The starting design was a nanobody that sat against a helical surface of its target, a UVR domain-containing protein from Verrucomicrobiota. All structures and changes in binding described here came from computational prediction, not from laboratory measurement.

Target sequence: MKSAYELAMERLQKGSPSVVLTAEQKAQLAEVDSSFNAKIAERKIFLSDQIKKAAASGKFDEVESLEKQLAADVRRLEEDCENKKENLRASWSTEN

Starting nanobody: QVQLQESGGGLVQAGGSLRLSCAASGRTSEILRMGWFRQAPGTEREFVAAINLLIDVTYYADSVKGRFTISIDKAKNTVYLQMNSLKPEDTAVYYCAATGEFGSIFSFDYWGQGTQVTVSS

Folding the sequences together gives this model.
Amino acid sequence: MKSAYELAMERLQKGSPSVVLTAEQKAQLAEVDSSFNAKIAERKIFLSDQIKKAAASGKFDEVESLEKQLAADVRRLEEDCENKKENLRASWSTEN
Amino acid sequence: QVQLQESGGGLVQAGGSLRLSCAASGRTSEILRMGWFRQAPGTEREFVAAINLLIDVTYYADSVKGRFTISIDKAKNTVYLQMNSLKPEDTAVYYCAATGEFGSIFSFDYWGQGTQVTVSS
């Protein structure tokens, strides 16, 4: 029968990140965040230029389409970032 | 799930200035655009200004370009409308609006109760 401590640690590892992360684990998570934040920033800069031009020309149907694309791209990148971090955390449990 | 509260309305003489504030609370992380509309008695609600919160791009109705400026303080979840060179025609109830989805730039899901702006000649 598992102790209360062992059950608590199991729940944290299965449904949550480790209670204490090593310096290397923290650095790996931060690198993933940094990579995807850069991708999101690039996407925002690119679409911002297009949206500004469309708005200045009164092309509000085009603005609508570009704003929808922006929101979808940011959401997809945020989901990809979270998935990569989940996979990374899972790899630490497998290595143990 | 988003609540909007306008403030800063009042009485001002033509040529004067006024700054409106709209504080957002609740699930504000989902908000993608905020804006201002106005409605005078016996007229349809009219778009004034909006800001895309992902990229800080602003939109203005032609009737207010050059006189009004929309801005945001993201730390306070508060949007502002700086109104300069006010005219009697700007007299209206001003409504704050917000949306968590992009559709038409005039389409918003959440609305404040409004603040009265009266410009006397």
């Amino acid at each position: 029968m598992k102790s209360a401590y062992e059950l608590a640690m199991e729940r944290l590892q299965k449904g949550s990140p480790s209670v204490v992360l090593t310096a290397e684990q923290k650095a790996q998570l931060a690198e993933v965040d940094s990579s995807f934040n850069a991708k999101i920033a690039e996407r925002k800069i690119f679409l911002s230029d297009q949206i500004k031009k469309a708005a200045a020309s009164g092309k509000f149907d085009e603005v609508e389409s570009l704003e929808k694309q922006l929101a979808a791209d940011v959401r997809r990148l945020e989901e990809d970032c979270e998935n990569k971090k989940e996979n990374l955390r899972a790899s630490w449990s497998t290595e143990n | 799930q988003v609540q909007l509260q306008e403030s800063g309305g009042g009485l001002v003489q033509a040529g004067g200035s006024l700054r409106l504030s709209c504080a957002a609370s609740g699930r504000t992380s989902e908000i993608l655009r905020m804006g201002w509309f106005r409605q005078a008695p016996g007229t349809e609600r009219e778009f004034v200004a909006a800001i895309n919160l992902l990229i800080d791009v602003t939109y203005y109705a032609d009737s207010v370009k050059g006189r009004f400026t929309i801005s945001i303080d993201k730390a306070k979840n508060t949007v502002y409308l700086q109104m300069n060179s006010l005219k009697p025609e700007d007299t209206a109830v001003y409504y704050c609006a917000a949306t968590g989805e992009f559709g038409s730039i005039f389409s918003f899901d959440y609305w404040g109760q409004g603040t009265q702006v009266t410009v006397s000649s």

Residues are numbered sequentially along each chain, not by an antibody scheme. The target's Glu67 formed a salt bridge with the binder's Arg33 (CDR1) and hydrogen bonds with its Asn52 and Tyr59 (CDR2). Elsewhere in CDR2, Leu54, Ile55, Val57 and Tyr59 lay against the target's helices. From CDR3, Phe102 rested on the target's Glu67, Lys68 and Ala71, and Ile105 met its Phe60. Each trial mutated the best design so far, called the reference, and was compared with it.

## Trial 1: I55A

With I55A in CDR2, predicted affinity was lower. Ile55 had lain across the target's Lys44, Ser48, Ile51 and Leu70, whereas alanine reached only Ser48. The binder's Leu54 and Val57 picked up contacts with Lys44 and Ile51, respectively, but these apparently could not replace a larger hydrophobic side chain. The reference was unchanged.

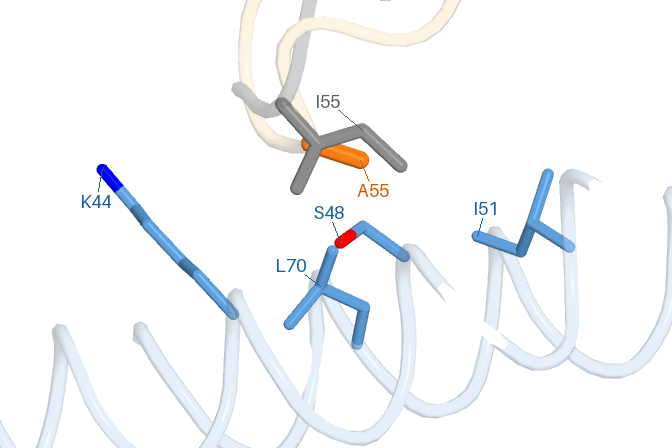
I55A is shown with the target's Lys44, Ser48, Ile51 and Leu70, with the old side chain gray, the new one orange and target residues blue. Throughout, dashed lines are the polar contacts of just the one model drawn; the text goes by what most predictions agree on, which may be fewer bonds.

## Trial 2: I105F

In terms of predicted binding, I105F in CDR3 was an improvement over the reference. Isoleucine had touched only the target's Phe60, while phenylalanine also reached Val63. The broader ring probably covered this hydrophobic patch more fully. The variant became the reference.

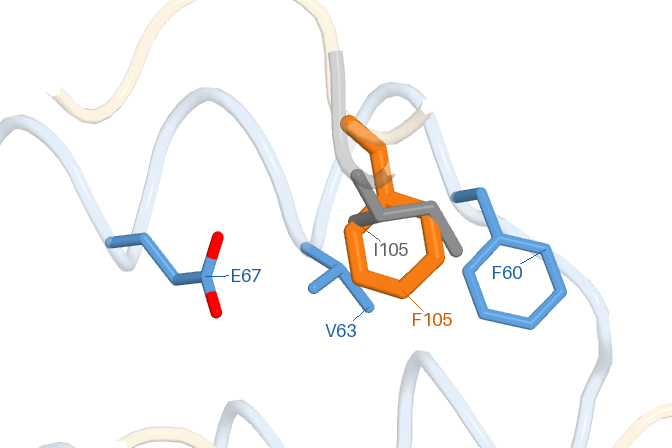
I105F is shown with the target's Phe60, Val63 and Glu67.

## Trial 3: L54F and Y59P

Under L54F and Y59P, both in CDR2, modelled affinity moved sharply downward, and no reliable complex emerged. In the reference, Leu54 lay against the target's Leu70 and made a backbone hydrogen bond to Lys44. Tyr59 covered the target's Ile51, Ala55, Phe60 and Val63 while hydrogen bonding to Glu67. Proline offers neither ring surface of that size nor a hydroxyl, and it constrains the backbone, but its effect could not be separated from that of L54F. Neither was kept.

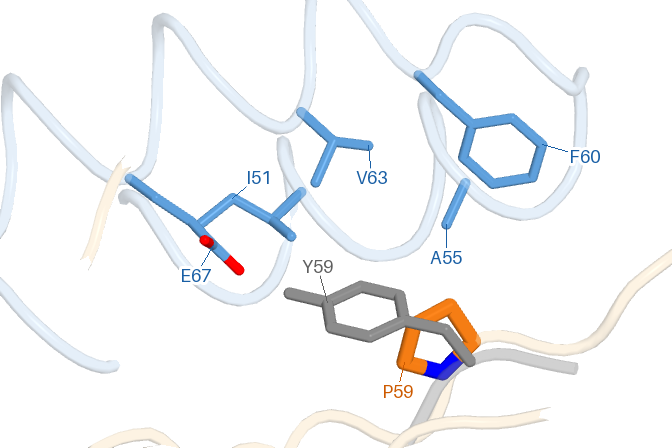
Y59P is shown with the target's Ile51, Ala55, Phe60, Val63 and Glu67.

## Trial 4: G103R and F105R

The CDR3 mutations G103R and F105R were a major predicted setback, leaving the binding mode unresolved. Gly103 had only grazed the target's Glu64 and Lys68, so arginine may have been crowded there or repelled by the lysine. Arginine at 105 would bring a charge to the nonpolar patch formed by the target's Phe60 and Val63. Either could have been responsible, and both were discarded.

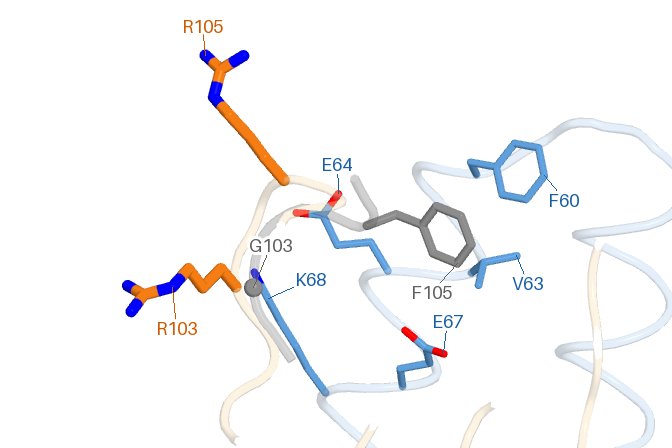
F105R and G103R are shown on the earlier design's pose, with the target's Phe60, Val63, Glu64, Glu67 and Lys68.

## Trial 5: L54A

L54A severely undermined the predicted interaction, and the nanobody could no longer be placed with confidence. Alanine could in principle keep the backbone hydrogen bond to the target's Lys44, so the likelier cause was the loss of side-chain packing against Leu70. Leucine was retained.

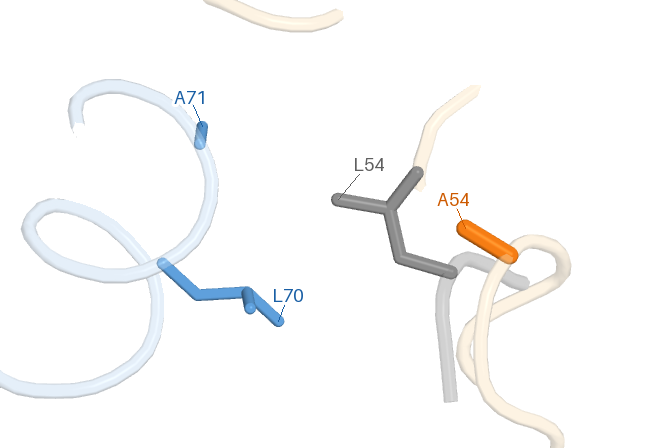
L54A is shown on the earlier design's pose, with the target's Leu70 and Ala71.

## Trial 6: Y59H and F105Y

Y59H and F105Y together were predicted to weaken binding greatly, and gave no dependable pose. Both original rings had contacted the target's Phe60 and Val63, and both replacements were more polar. The shorter histidine might also have missed Tyr59's hydrogen bond to the target's Glu67. This trial alone could not apportion the loss, and the reference stood.

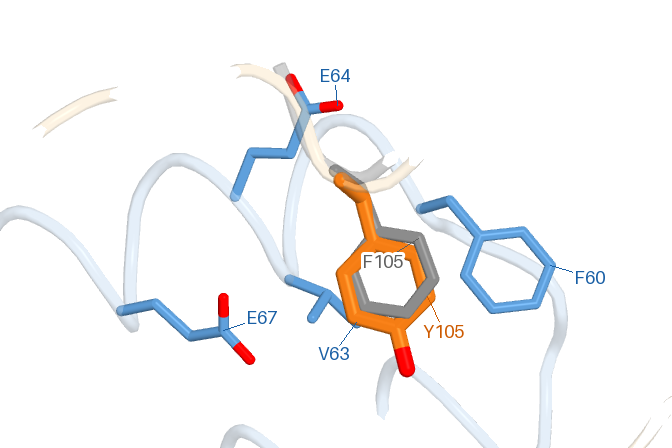
F105Y is shown with the target's Phe60, Val63, Glu64 and Glu67.

## Trial 7: N52D

Once N52D was in CDR2, computed affinity was far lower and the docking became uncertain. Asn52 had formed a hydrogen bond with the target's Glu67. Aspartate is nearly the same size but lacks the amide donor, and its negative charge would be expected to repel the glutamate. The mutation was dropped.

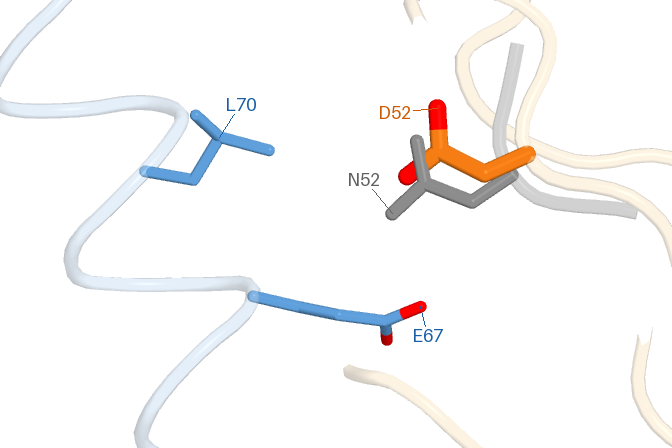
N52D is shown on the earlier design's pose, with the target's Glu67 and Leu70.

## Trial 8: L54M

L54M was a step forward in predicted binding. Methionine kept the contact with the target's Leu70 and extended to Val74, although the backbone hydrogen bond to Lys44 was no longer seen. Taken with the alanine result, this suggested that hydrophobic reach mattered more here than that bond. The variant became the reference.

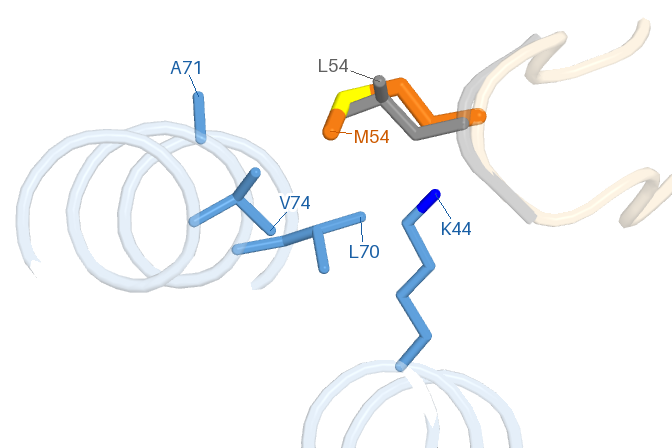
L54M is shown with the target's Lys44, Leu70, Ala71 and Val74.

## Trial 9: N52W and I55W

Under N52W and I55W, predicted affinity fell steeply, with no trustworthy arrangement of the two chains. Asn52 had bonded to the target's Glu67, and Ile55 had fitted against Lys44, Ser48 and Leu70. Two tryptophans may have been too bulky for this closely seated part of CDR2, though neither was tested alone. Both were set aside.

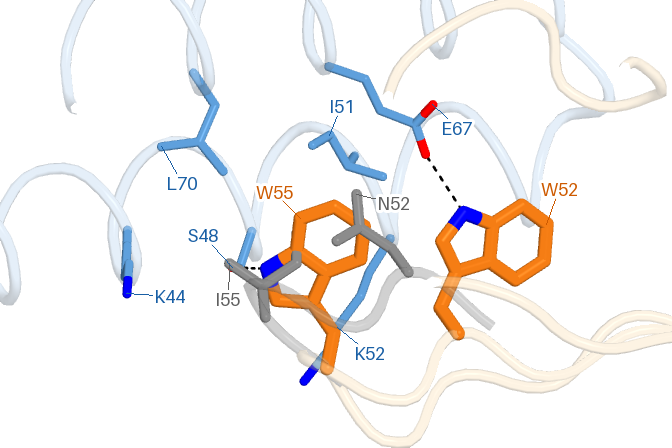
I55W and N52W are shown with the target's Lys44, Ser48, Ile51, Lys52, Glu67 and Leu70.

## Trial 10: V57L and S104R

V57L in CDR2 with S104R in CDR3 amounted to a large setback in modelled binding. Leu57 kept valine's contact with the target's Lys52 and added Ile51, while Arg104 lay against Glu64, which serine had scarcely reached. Meanwhile, the binder's Tyr59 lost contact with the target's Phe60. The larger side chains may have shifted the binder, but the contacts did not fully explain so large a loss. Neither was carried forward.

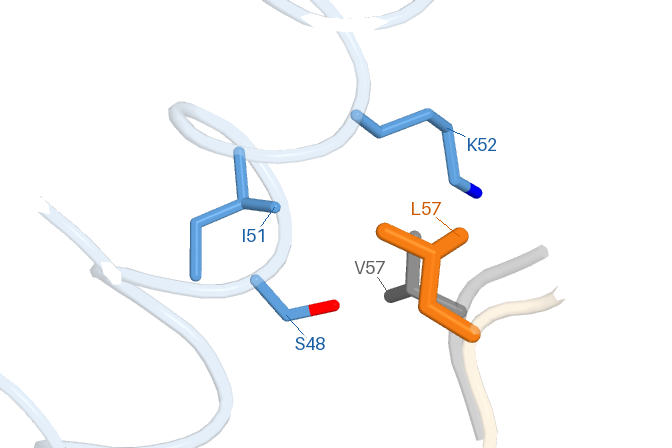
V57L is shown with the target's Ser48, Ile51 and Lys52.

## Trial 11: F106Y and F108Y

The CDR3 pair F106Y and F108Y reinforced the predicted interaction. Phe106 had rested on the target's Phe60, which Tyr106 only brushed, and position 108 had no consistent target contact before or after. The binder's Tyr59 gained packing against the target's Glu67. An indirect adjustment of the loop was possible, but the contacts gave no clear explanation, and neither mutation could be credited alone. Both entered the reference.

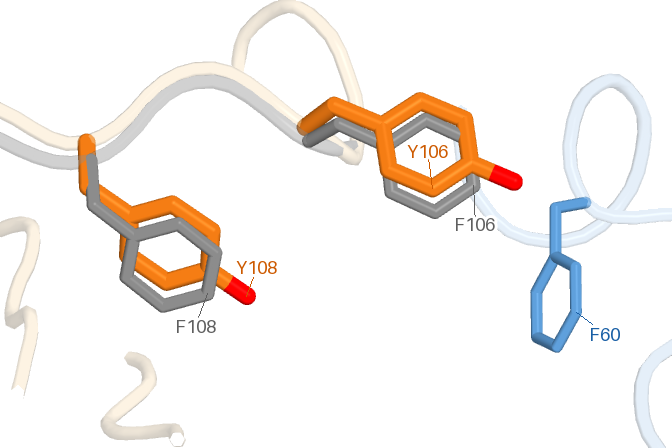
F106Y and F108Y are shown with the target's Phe60.

## Trial 12: N52Y

N52Y was predicted to weaken binding substantially. Tyrosine packed against the target's Ile51 and Glu67 and hydrogen bonded to the backbone of Glu67. The binder's Glu101 also gained a salt bridge to the target's Arg75, and its Gly103 a backbone hydrogen bond to Lys68. However, Phe102 lost its hold on the target's Glu67, Lys68 and Ala71. The bulky ring appeared to have rearranged the interface at a cost that the new bonds did not repay, and asparagine was retained.

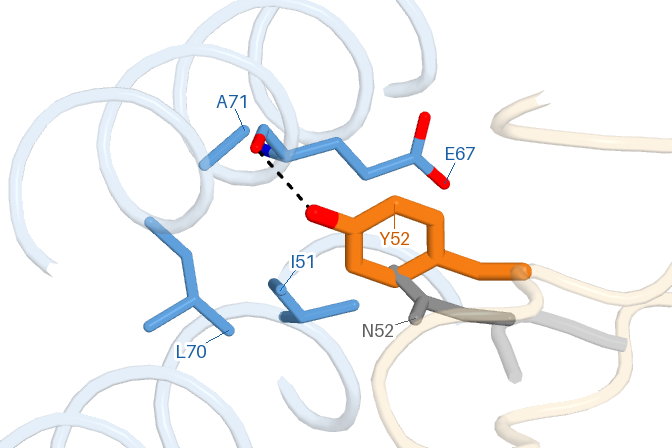
N52Y is shown with the target's Ile51, Glu67, Leu70 and Ala71.

## Trial 13: V57W and F102K

With V57W and F102K, expected affinity was much lower, and no convincing complex was found. Tryptophan may have been too large where Val57 met the target's Lys52. Lysine at 102 removed the ring that had covered the target's Glu67, Lys68 and Ala71, and could have placed a like charge beside Lys68. The two effects were inseparable, and the pair was rejected.

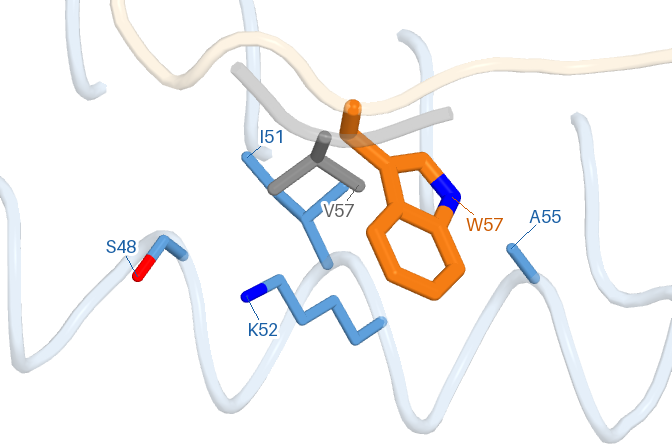
V57W is shown with the target's Ser48, Ile51, Lys52 and Ala55.

## Trial 14: F105G

For predicted binding, F105G was a long step backward, leaving the nanobody without a well-defined position. In the reference, Phe105 packed against the target's Phe60 and Val63, and its backbone hydrogen bonded to Glu64. Glycine removed the side chain needed for that packing and may also have loosened the loop. Phenylalanine stayed.

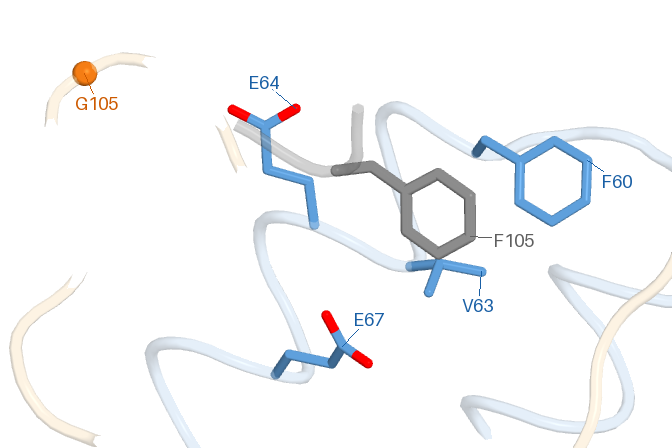
F105G is shown on the earlier design's pose, with the target's Phe60, Val63, Glu64 and Glu67.

## Trial 15: F105Y

Under F105Y alone, computed affinity dropped sharply, again without a reliable pose. Tyrosine differs only by a hydroxyl, which probably lacked either room or a polar partner near the target's Phe60 and Val63. This mutation might therefore have sufficed for the loss in trial 6, leaving the effect of Y59H unknown. It was not adopted.

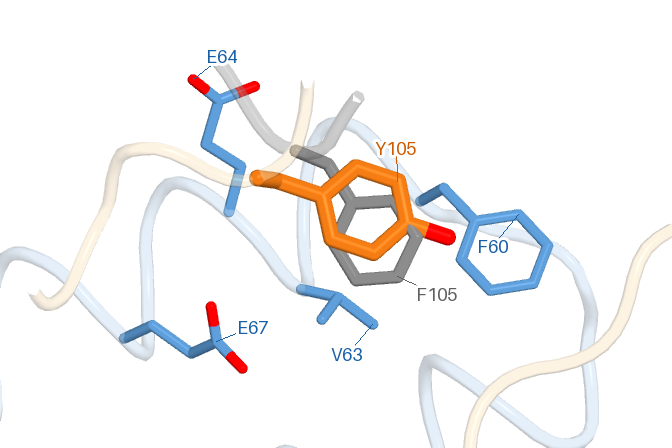
F105Y is shown with the target's Phe60, Val63, Glu64 and Glu67.

## Trial 16: R33L

R33L in CDR1 was a severe predicted setback, and the binding mode became uncertain. Leucine could not reproduce the salt bridge from Arg33 to the target's Glu67, and probably left that carboxylate without a compensating charge at the interface. The reference was kept.

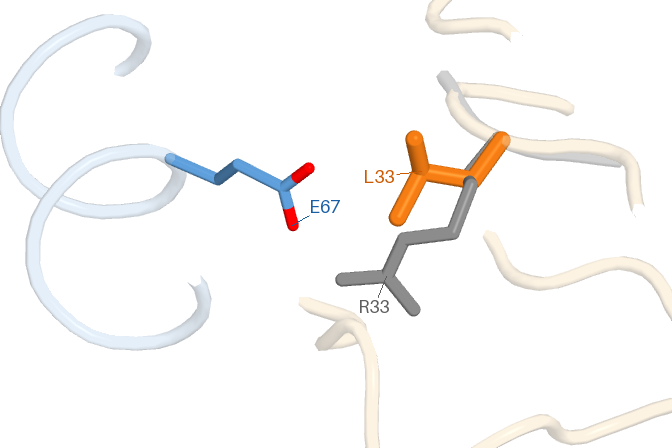
R33L is shown with the target's Glu67.

## The resulting design and its interface

The best design carried L54M, I105F, F106Y and F108Y. It was predicted to bind far better than the starting nanobody, and its interface was modelled with confidence.

Final nanobody: QVQLQESGGGLVQAGGSLRLSCAASGRTSEILRMGWFRQAPGTEREFVAAINLMIDVTYYADSVKGRFTISIDKAKNTVYLQMNSLKPEDTAVYYCAATGEFGSFYSYDYWGQGTQVTVSS

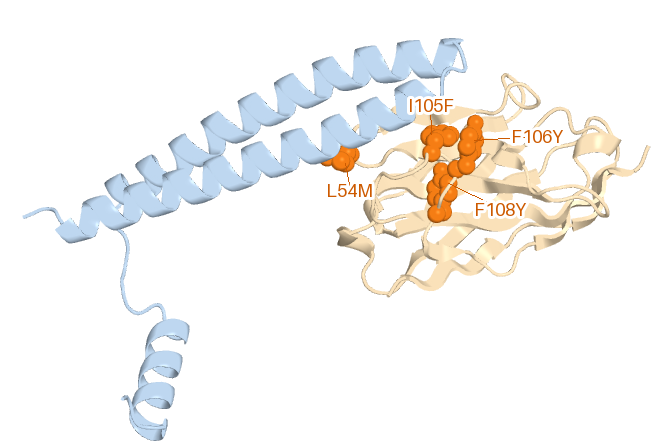
The whole final complex is shown with the target pale blue, the binder pale orange and the side chains that differ from the start as orange spheres.

The predictions favored a binder that gave the target's Glu67 suitable polar partners: a positive charge from Arg33, a small neutral donor from Asn52 and the hydroxyl of Tyr59. Around this center they favored fitted hydrophobic side chains. Met54 reached the target's Leu70, Ala71 and Val74, Ile55 lay against Lys44, Ser48 and Leu70, and Phe105 covered Phe60 and Val63. Val57, Tyr59 and Phe102 completed the packing, although they were only mutated in pairs, so their individual requirements remained uncertain. Tyrosines at 106 and 108 were favored together, for unclear reasons.

The predictions argued against removing the charge at binder position 33, placing an acid or a bulky ring at 52, trimming 54, 55 or 105 to a minimal residue, and adding a hydroxyl to the ring at 105. New contacts were also no assurance of better predicted binding when they came at the expense of the existing aromatic packing.